User: The target is the head decoration protein from Brucella, possibly just one domain of it: MPELIMTPRDEAFLLTEANGFRSRDTITLKQSVSPYLPGSVVALVTGKYELATATNLDDGDEGLAGDLAIVARYTDAIAGDADAAAITGDAEVKDSELVLDGSIDIDDVVPLLAAKGIKVRGTV

The starting design is a 90-residue minibinder: GFIIEVRYLEINKKGNIIGKQESITFTIPGVESIIALLYYLQDEYDLDLDLENLSEEEEAEMLHDVLWFNIENLRDQGFLVTEIRLTQVN

Structure prediction before any mutation:
Amino acid sequence: MPELIMTPRDEAFLLTEANGFRSRDTITLKQSVSPYLPGSVVALVTGKYELATATNLDDGDEGLAGDLAIVARYTDAIAGDADAAAITGDAEVKDSELVLDGSIDIDDVVPLLAAKGIKVRGTV
Amino acid sequence: GFIIEVRYLEINKKGNIIGKQESITFTIPGVESIIALLYYLQDEYDLDLDLENLSEEEEAEMLHDVLWFNIENLRDQGFLVTEIRLTQVN
């Protein structure tokens, strides 16, 4: 066996989701030098999602705003943009399992996720 | 033996990403198969694993669980592991 690659468990952040996969879409993740992980909070920028940051969520005097999604599984986009399954609404997720950029905090994303029907819960 | 590459992101005290992906590599010499590696890890970490009659798929899943569980303390040290790569070498 030449190589075995082990990545974080899929969907560890997910507590519940709506029936019929209403909570999910396939999204395009922008090429990145680092992989996207299960639980990565990503923001829509010009038709593609990338890790949400204070910069790409900046809405001036309005604070932070944006269309957020949560990546469902490990996704390597180093060679180029990658399509991936993501939670886009109507779900409950564990706050401790979300993966955030260091420019933002969990409190910054909670209201933006709630606007999509994604409820962030504390440790159960 | 095996070469183990652990890829990780640096995180701050809140657990949020502050750096680029980096890696470290180390070797476990003298171990010739996945099942032998599982016995080595069982002894090294004093684990109670059910290692009899595993398929190749079951060996890989068990190894995933064992390695991933034992590296979770790296978050407390400021590292979020993104990937572990295992290569068998002669």
């Amino acid at each position: 066996m030449p190589e075995l690659i082990m990545t974080p468990r899929d969907e560890a952040f997910l507590l519940t989701e709506a029936n019929g996969f209403r909570s999910r879409d396939t999204i395009t993740l922008k090429q990145s030098v680092s992989p996207y992980l299960p639980g990565s909070v990503v923001a829509l920028v010009t038709g593609k999602y990338e890790l949400a940051t204070a910069t790409n969520l900046d809405d001036g005097d309005e604070g932070l705003a944006g269309d957020l999604a949560i990546v469902a599984r490990y996704t390597d986009a180093i060679a180029g943009d990658a399509d991936a399954a993501a939670i886009t609404g109507d779900a409950e997720v564990k706050d401790s399992e979300l993966v955030l950029d260091g420019s933002i905090d969990i409190d910054d994303v909670v209201p933006l996720l709630a606007a999509k029907g994604i409820k962030v819960r504390g440790t159960v | 033996g095996f070469i183990i590459e652990v890829r990780y992101l640096e995180i701050n005290k809140k657990g949020n990403i502050i750096g680029k992906q980096e890696s470290i590599t180390f070797t476990i010499p003298g171990v010739e198969s996945i099942i032998a590696l599982l016995y080595y890890l069982q002894d090294e970490y004093d684990l109670d694993l059910d290692l009899e009659n595993l398929s190749e798929e079951e060996e890989a899943e068990m190894l995933h669980d064992v390695l991933w569980f034992n590296i979770e303390n790296l978050r407390d040290q400021g590292f979020l592991v993104t990937e572990i790569r295992l290569t068998q070498v002669n």

Where do they meet?

Expert: Binder strand 3 pairs with the target's N-terminal strand at Leu4 and Met6, with binder helix 2 alongside. Binder loop residues reach target Pro35 and the stretch from Val99 to Asp105. All structures and binding changes here are computed, not measured. Each mutant is built on and compared with the reference, the best design so far.

User: Tell me if I17F, I84M and R85Y together compromise binding.

Expert: Yes, predicted binding is severely compromised. In the reference, binder Ile17 rests against target Val99, Ile84 pairs with target Met6, and Arg85 forms a salt bridge with target Glu3. The mutant has no reliable modelled placement, so the cause is unclear.

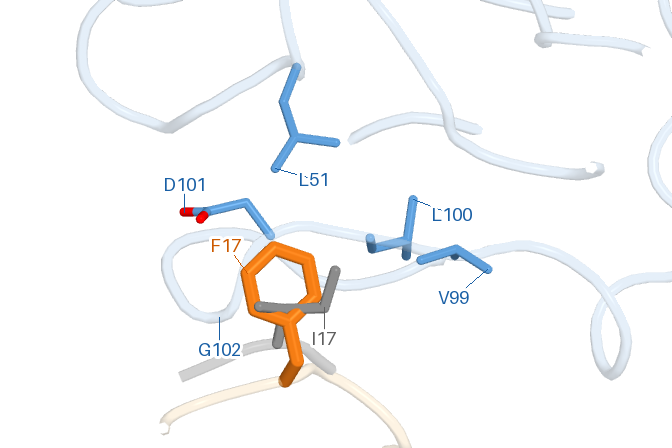
I17F near target Val99, Leu100 and Gly102, with the old side chain gray, the new orange and target residues blue. These views use one predicted model apiece and draw its polar contacts as dashes; only those that persist from model to model count as bonds in the text.

User: Would the W68Y, I71M, E83Y mutant hurt the binder's grip?

Expert: No, the predicted grip improves, making this the reference. Binder Tyr68 keeps tryptophan's packing against target Met6, Thr7 and Pro8 and adds a hydrogen bond to Met6's backbone. Binder Tyr83 packs against target Tyr74 instead of hydrogen-bonding to it, while Met71 makes no lasting contact. Either tyrosine may contribute.

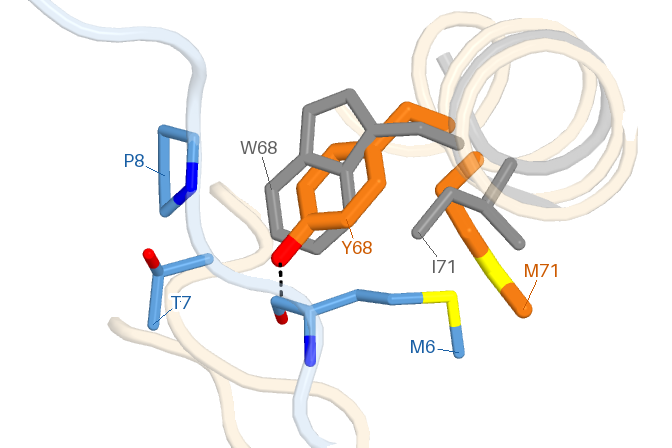
W68Y and I71M with target Met6, Thr7 and Pro8.

User: Should I expect H64E, R75S, T82F and I84W to boost binding?

Expert: No, expect a steep decline. Binder Phe82 gains contacts with target Pro8, Pro35 and Tyr74, but Glu64 loses histidine's contacts with target Thr7 and Arg9. Bulkier side chains may crowd strand 3, though no mutation is isolated.

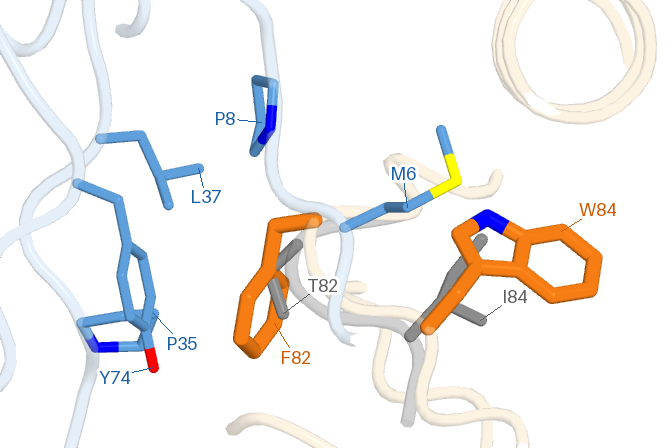
T82F and I84W with target Met6, Pro35 and Tyr74.

User: What's the binding verdict on H64A, D65N, R75E and L86I?

Expert: Unfavorable: weaker predicted binding. Binder Ala64 touches only target Met6, and the salt bridges from binder positions 61 and 65 to target Arg9 disappear with little to replace them. Binder Ile86 preserves the strand pairing.

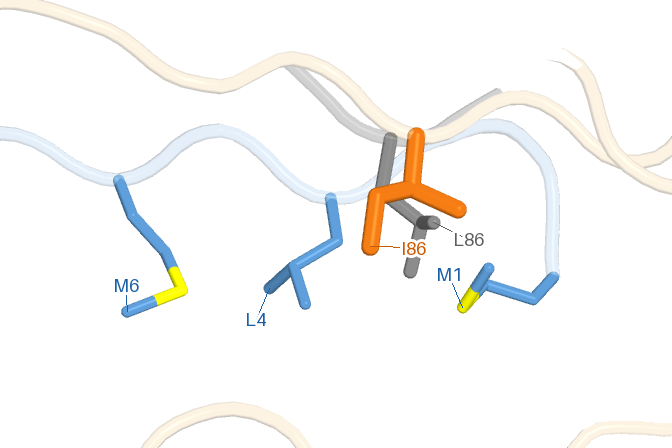
L86I with target Met1, Leu4 and Met6.

User: Tell me if Q21E, L51P, Y68W and Y83E compromise binding.

Expert: Yes, predicted binding weakens. Reverting both binder tyrosines removes the hydrogen bond to target Met6 and the packing against target Tyr74. Binder Glu21 still touches target Pro35, and Pro51, though outside the interface, could strain its loop.

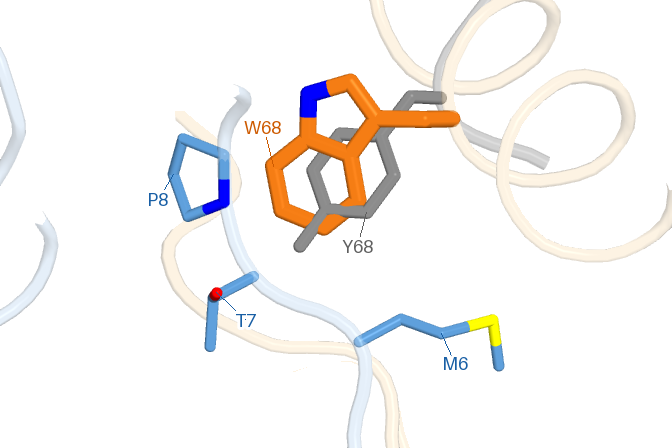
Y68W with target Met6, Thr7 and Pro8.

User: Would N12Q hurt the grip?

Expert: Yes, it is predicted to weaken it. Binder Asn12 grazes target Gly102, and the longer glutamine loses that touch. So faint a contact hardly explains the result.

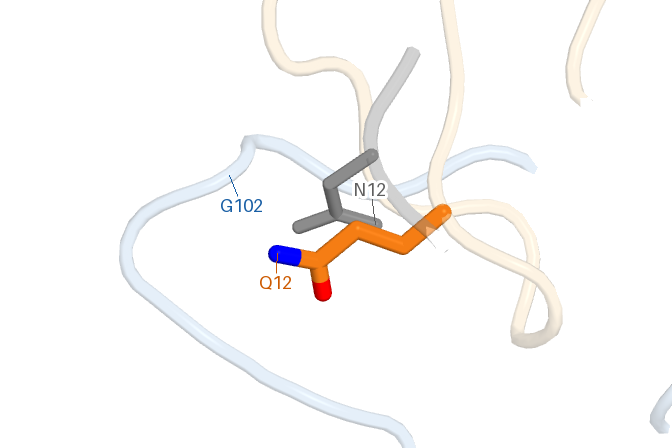
N12Q with target Gly102.

User: Should I expect H64K to boost binding?

Expert: Yes, a boost is predicted, and this becomes the reference. Binder Lys64 gives up target Thr7 and Arg9, keeps Met6 and reaches Leu4, which binder Leu63 now touches too. Binder Tyr68's hydrogen bond moves to target Thr7. Both salt bridges to target Arg9 vanish, so packing by lysine's long hydrocarbon stem may outweigh them.

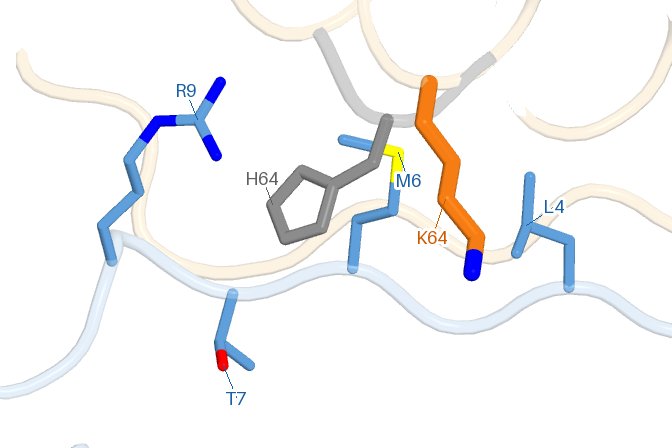
H64K with target Leu4, Met6, Thr7 and Arg9.

User: What's the verdict on L67M, R75I, I84V and L86F?

Expert: Unfavorable: predicted binding falls. Binder Ile75 loses arginine's salt bridge with target Glu97, while the other three keep their contacts with target Leu4 or Met6. The contacts don't settle which mutation is responsible.

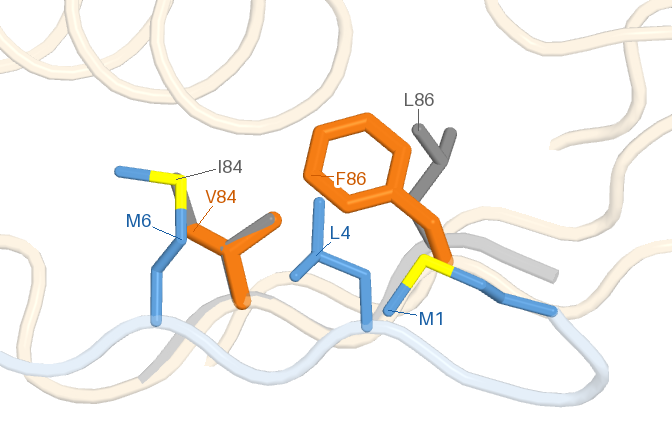
L86F and I84V with target Met1, Leu4 and Met6.

User: Tell me if K14N, N16S, K20E and M71I compromise binding.

Expert: Yes, heavily, by prediction. Binder Asn14 loses lysine's salt bridge with target Asp105, Ser16 loses the hydrogen bond to target Ile104's backbone, and Ile71 loses methionine's contact with target Pro8. The loop probably needs its charge and reach.

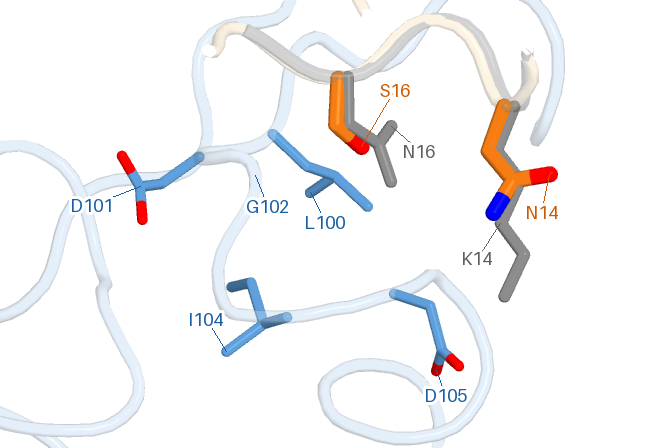
N16S and K14N with target Leu100, Ile104 and Asp105.

User: Would L86I alone hurt the grip?

Expert: No, predicted binding holds steady, and the reference stays. Like leucine, binder Ile86 packs against target Leu4 and pairs with its backbone, so either hydrophobic shape seems to fit.

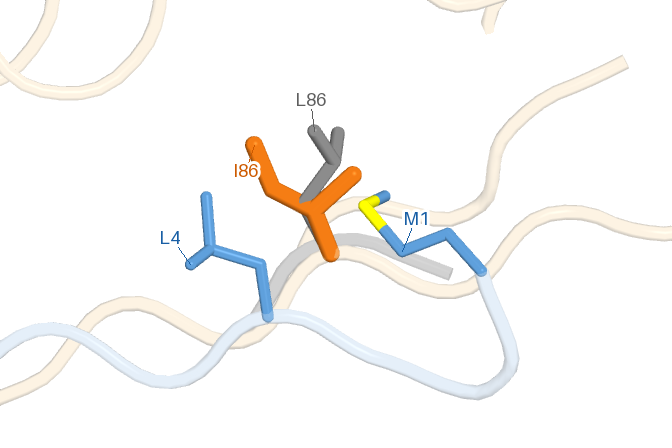
L86I with target Met1 and Leu4.

User: Should I expect L67S, R75K and Y83Q to boost binding?

Expert: No, expect a decline. Binder Lys75 loses the bridge to target Glu97, and Gln83 hydrogen-bonds to target Tyr74. Small, polar Ser67 leaves target Met6, as does binder Lys64, plausibly uncovering a hydrophobic patch.

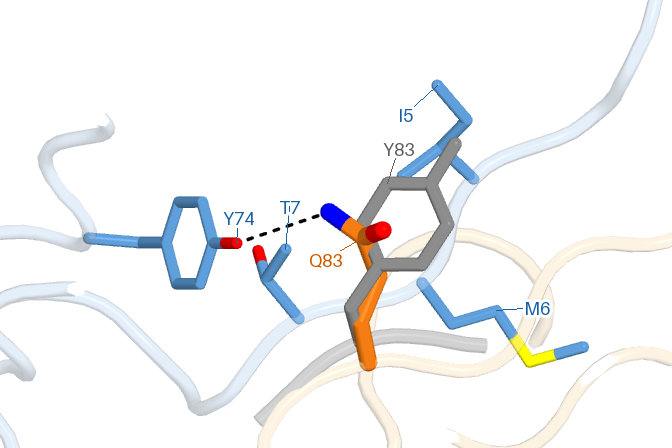
Y83Q with target Ile5, Thr7 and Tyr74.

User: What's the verdict on R75K alone?

Expert: Indifferent: no real predicted change, so it isn't kept. Binder Lys75 merely brushes target Ser96, suggesting that arginine's bridge to target Glu97 contributes little.

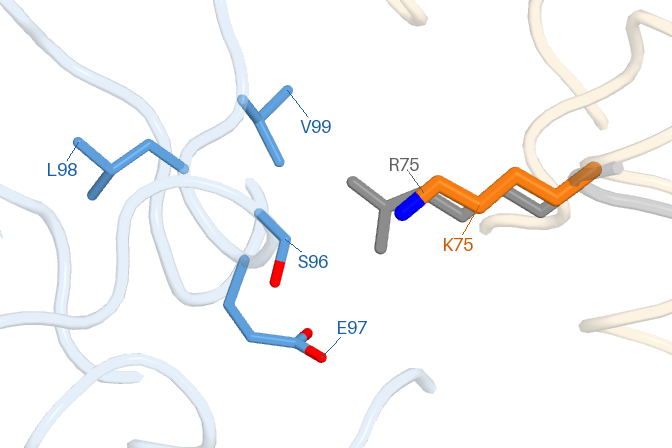
R75K with target Ser96 and Glu97.

User: Tell me if I84V compromises binding.

Expert: No, predicted binding is intact, and the reference stands. Binder position 84 holds target Met6 through backbone hydrogen bonding, which the smaller valine preserves.

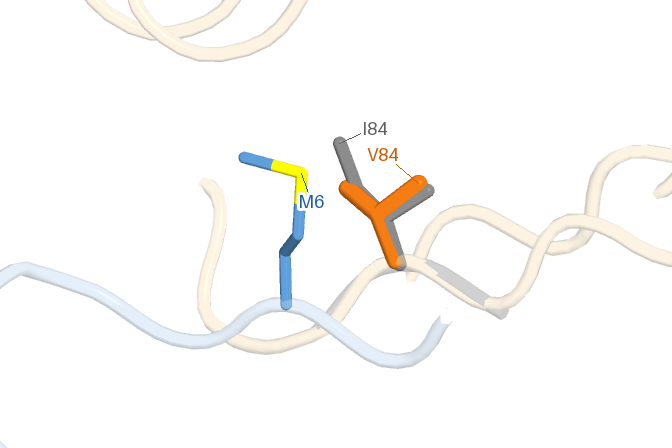
I84V with target Met6.

User: Would I34N hurt the grip?

Expert: Yes, the modelled grip weakens. Binder Ile34, in helix 1, lies against target Met1. Polar asparagine loses that contact, probably because it suits methionine's greasy side chain poorly.

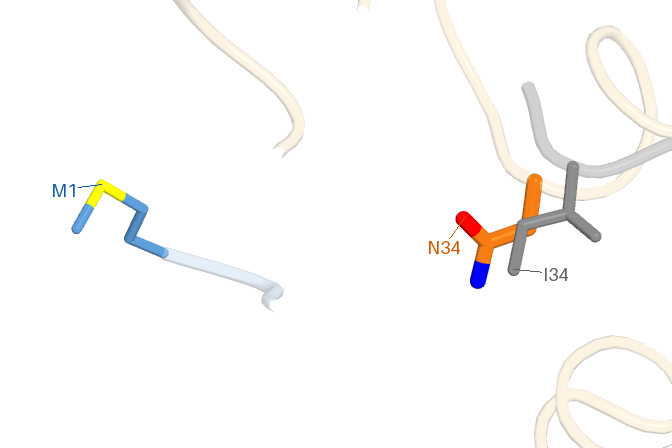
I34N with target Met1.

User: Should I expect I17V, Q21I and Y68F to boost binding?

Expert: No, expect a large drop. Binder Val17 keeps its backbone bonds but no longer reaches target Val99. Phe68, lacking a hydroxyl, loses the hydrogen bond to target Thr7, while Ile21 retains glutamine's contacts. Either loss could matter.

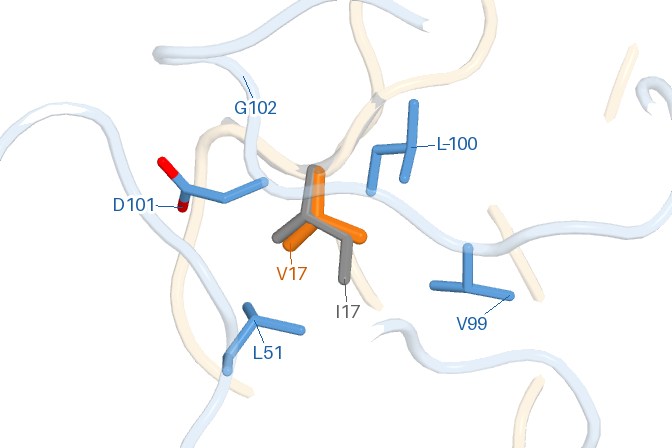
I17V with target Val99, Leu100 and Gly102.

User: What's the verdict on N16A, I17L, D65S and L67Y?

Expert: Unfavorable: much weaker predicted binding. Binder Leu17 and Tyr67 keep the old contacts, but Ala16 loses the hydrogen bond to target Ile104, and binder Gln21 releases target Ser34. Again, shortening Asn16 accompanies a large loss, though never in isolation.

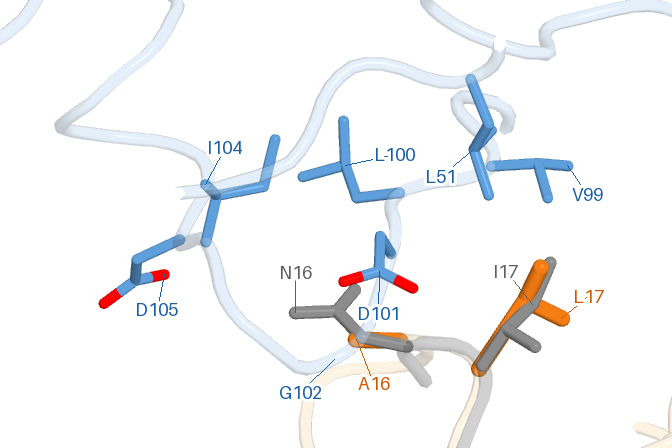
I17L and N16A with target Val99, Leu100 and Ile104.

User: Tell me if Y83N, R85K and L86K compromise binding.

Expert: Yes, drastically, according to the prediction. These binder positions normally meet target Ile5, Glu3 and Leu4, respectively, but the mutant has no dependable modelled arrangement. A charge beside hydrophobic Leu4 is one possible cause.

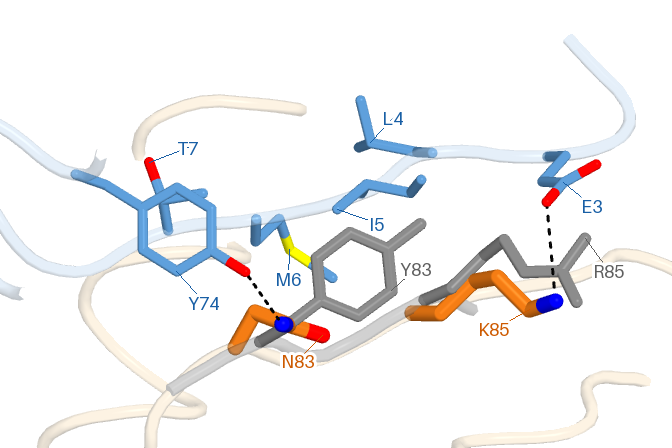
Y83N and R85K with target Glu3, Leu4 and Ile5.

User: Would I4M, F26K, R75K and Y83Q hurt the grip?

Expert: No, the predicted grip improves, and this becomes the reference. Binder Gln83 keeps target Ile5 and adds Thr7, while Lys75 swaps the salt bridge for a hydrogen bond to target Ser96's backbone. Binder Met4 and Lys26 make no persistent target contact but could act through the fold. R75K and Y83Q fared worse alongside L67S, which hints that binder Leu67 matters.

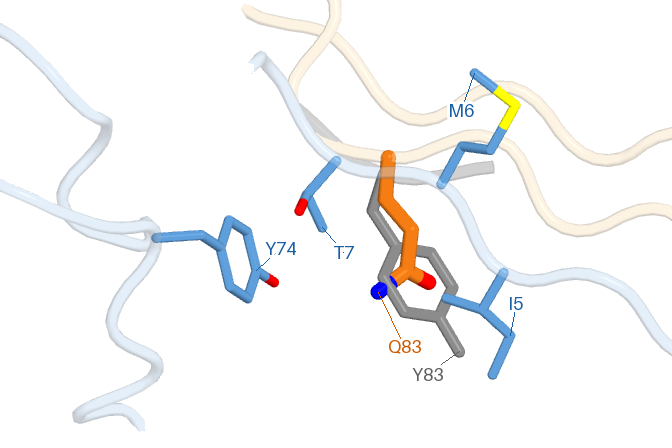
Y83Q with target Ile5, Thr7 and Tyr74.

User: Which design is best overall?

Expert: That one, predicted to bind far better than the start, with a confidently modelled interface. It carries I4M, F26K, H64K, W68Y, I71M, R75K and E83Q: GFIMEVRYLEINKKGNIIGKQESITKTIPGVESIIALLYYLQDEYDLDLDLENLSEEEEAEMLKDVLYFNMENLKDQGFLVTQIRLTQVN

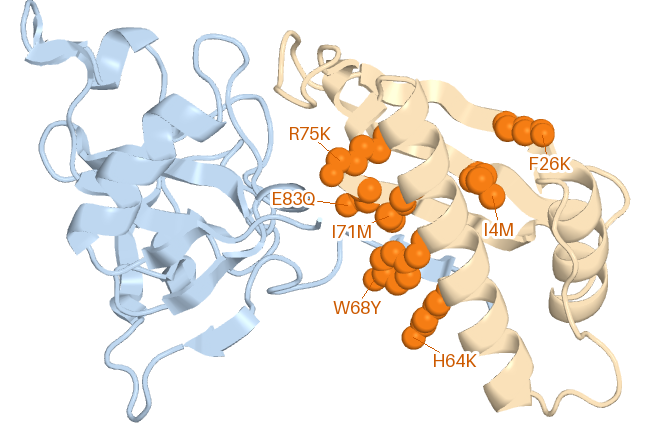
The final complex, with the target pale blue, the binder pale orange and changed side chains as orange spheres.

User: What does this target want from a binder?

Expert: The predictions favor backbone pairing from binder positions 84 and 86 to target Met6 and Leu4, with isoleucine or valine at 84 and leucine or isoleucine at 86. They favor hydrocarbon cover for target Met1, Leu4 and Met6 from binder Ile34, Leu63, Lys64 and Leu67, plus a hydrogen-bonding ring at Tyr68. Binder Gln83 and Arg85 suit target Ile5 and Glu3.

In the binder loop, they favor Lys14 opposite target Asp105, Asn16 at target Ile104's backbone and Ile17 against target Val99, although this evidence comes from combined mutations. Salt bridges to target Arg9 and Glu97 appear dispensable. The predictions argue against shortening those loop side chains, lengthening binder Asn12, or putting small polar residues against the target's N-terminal methionines.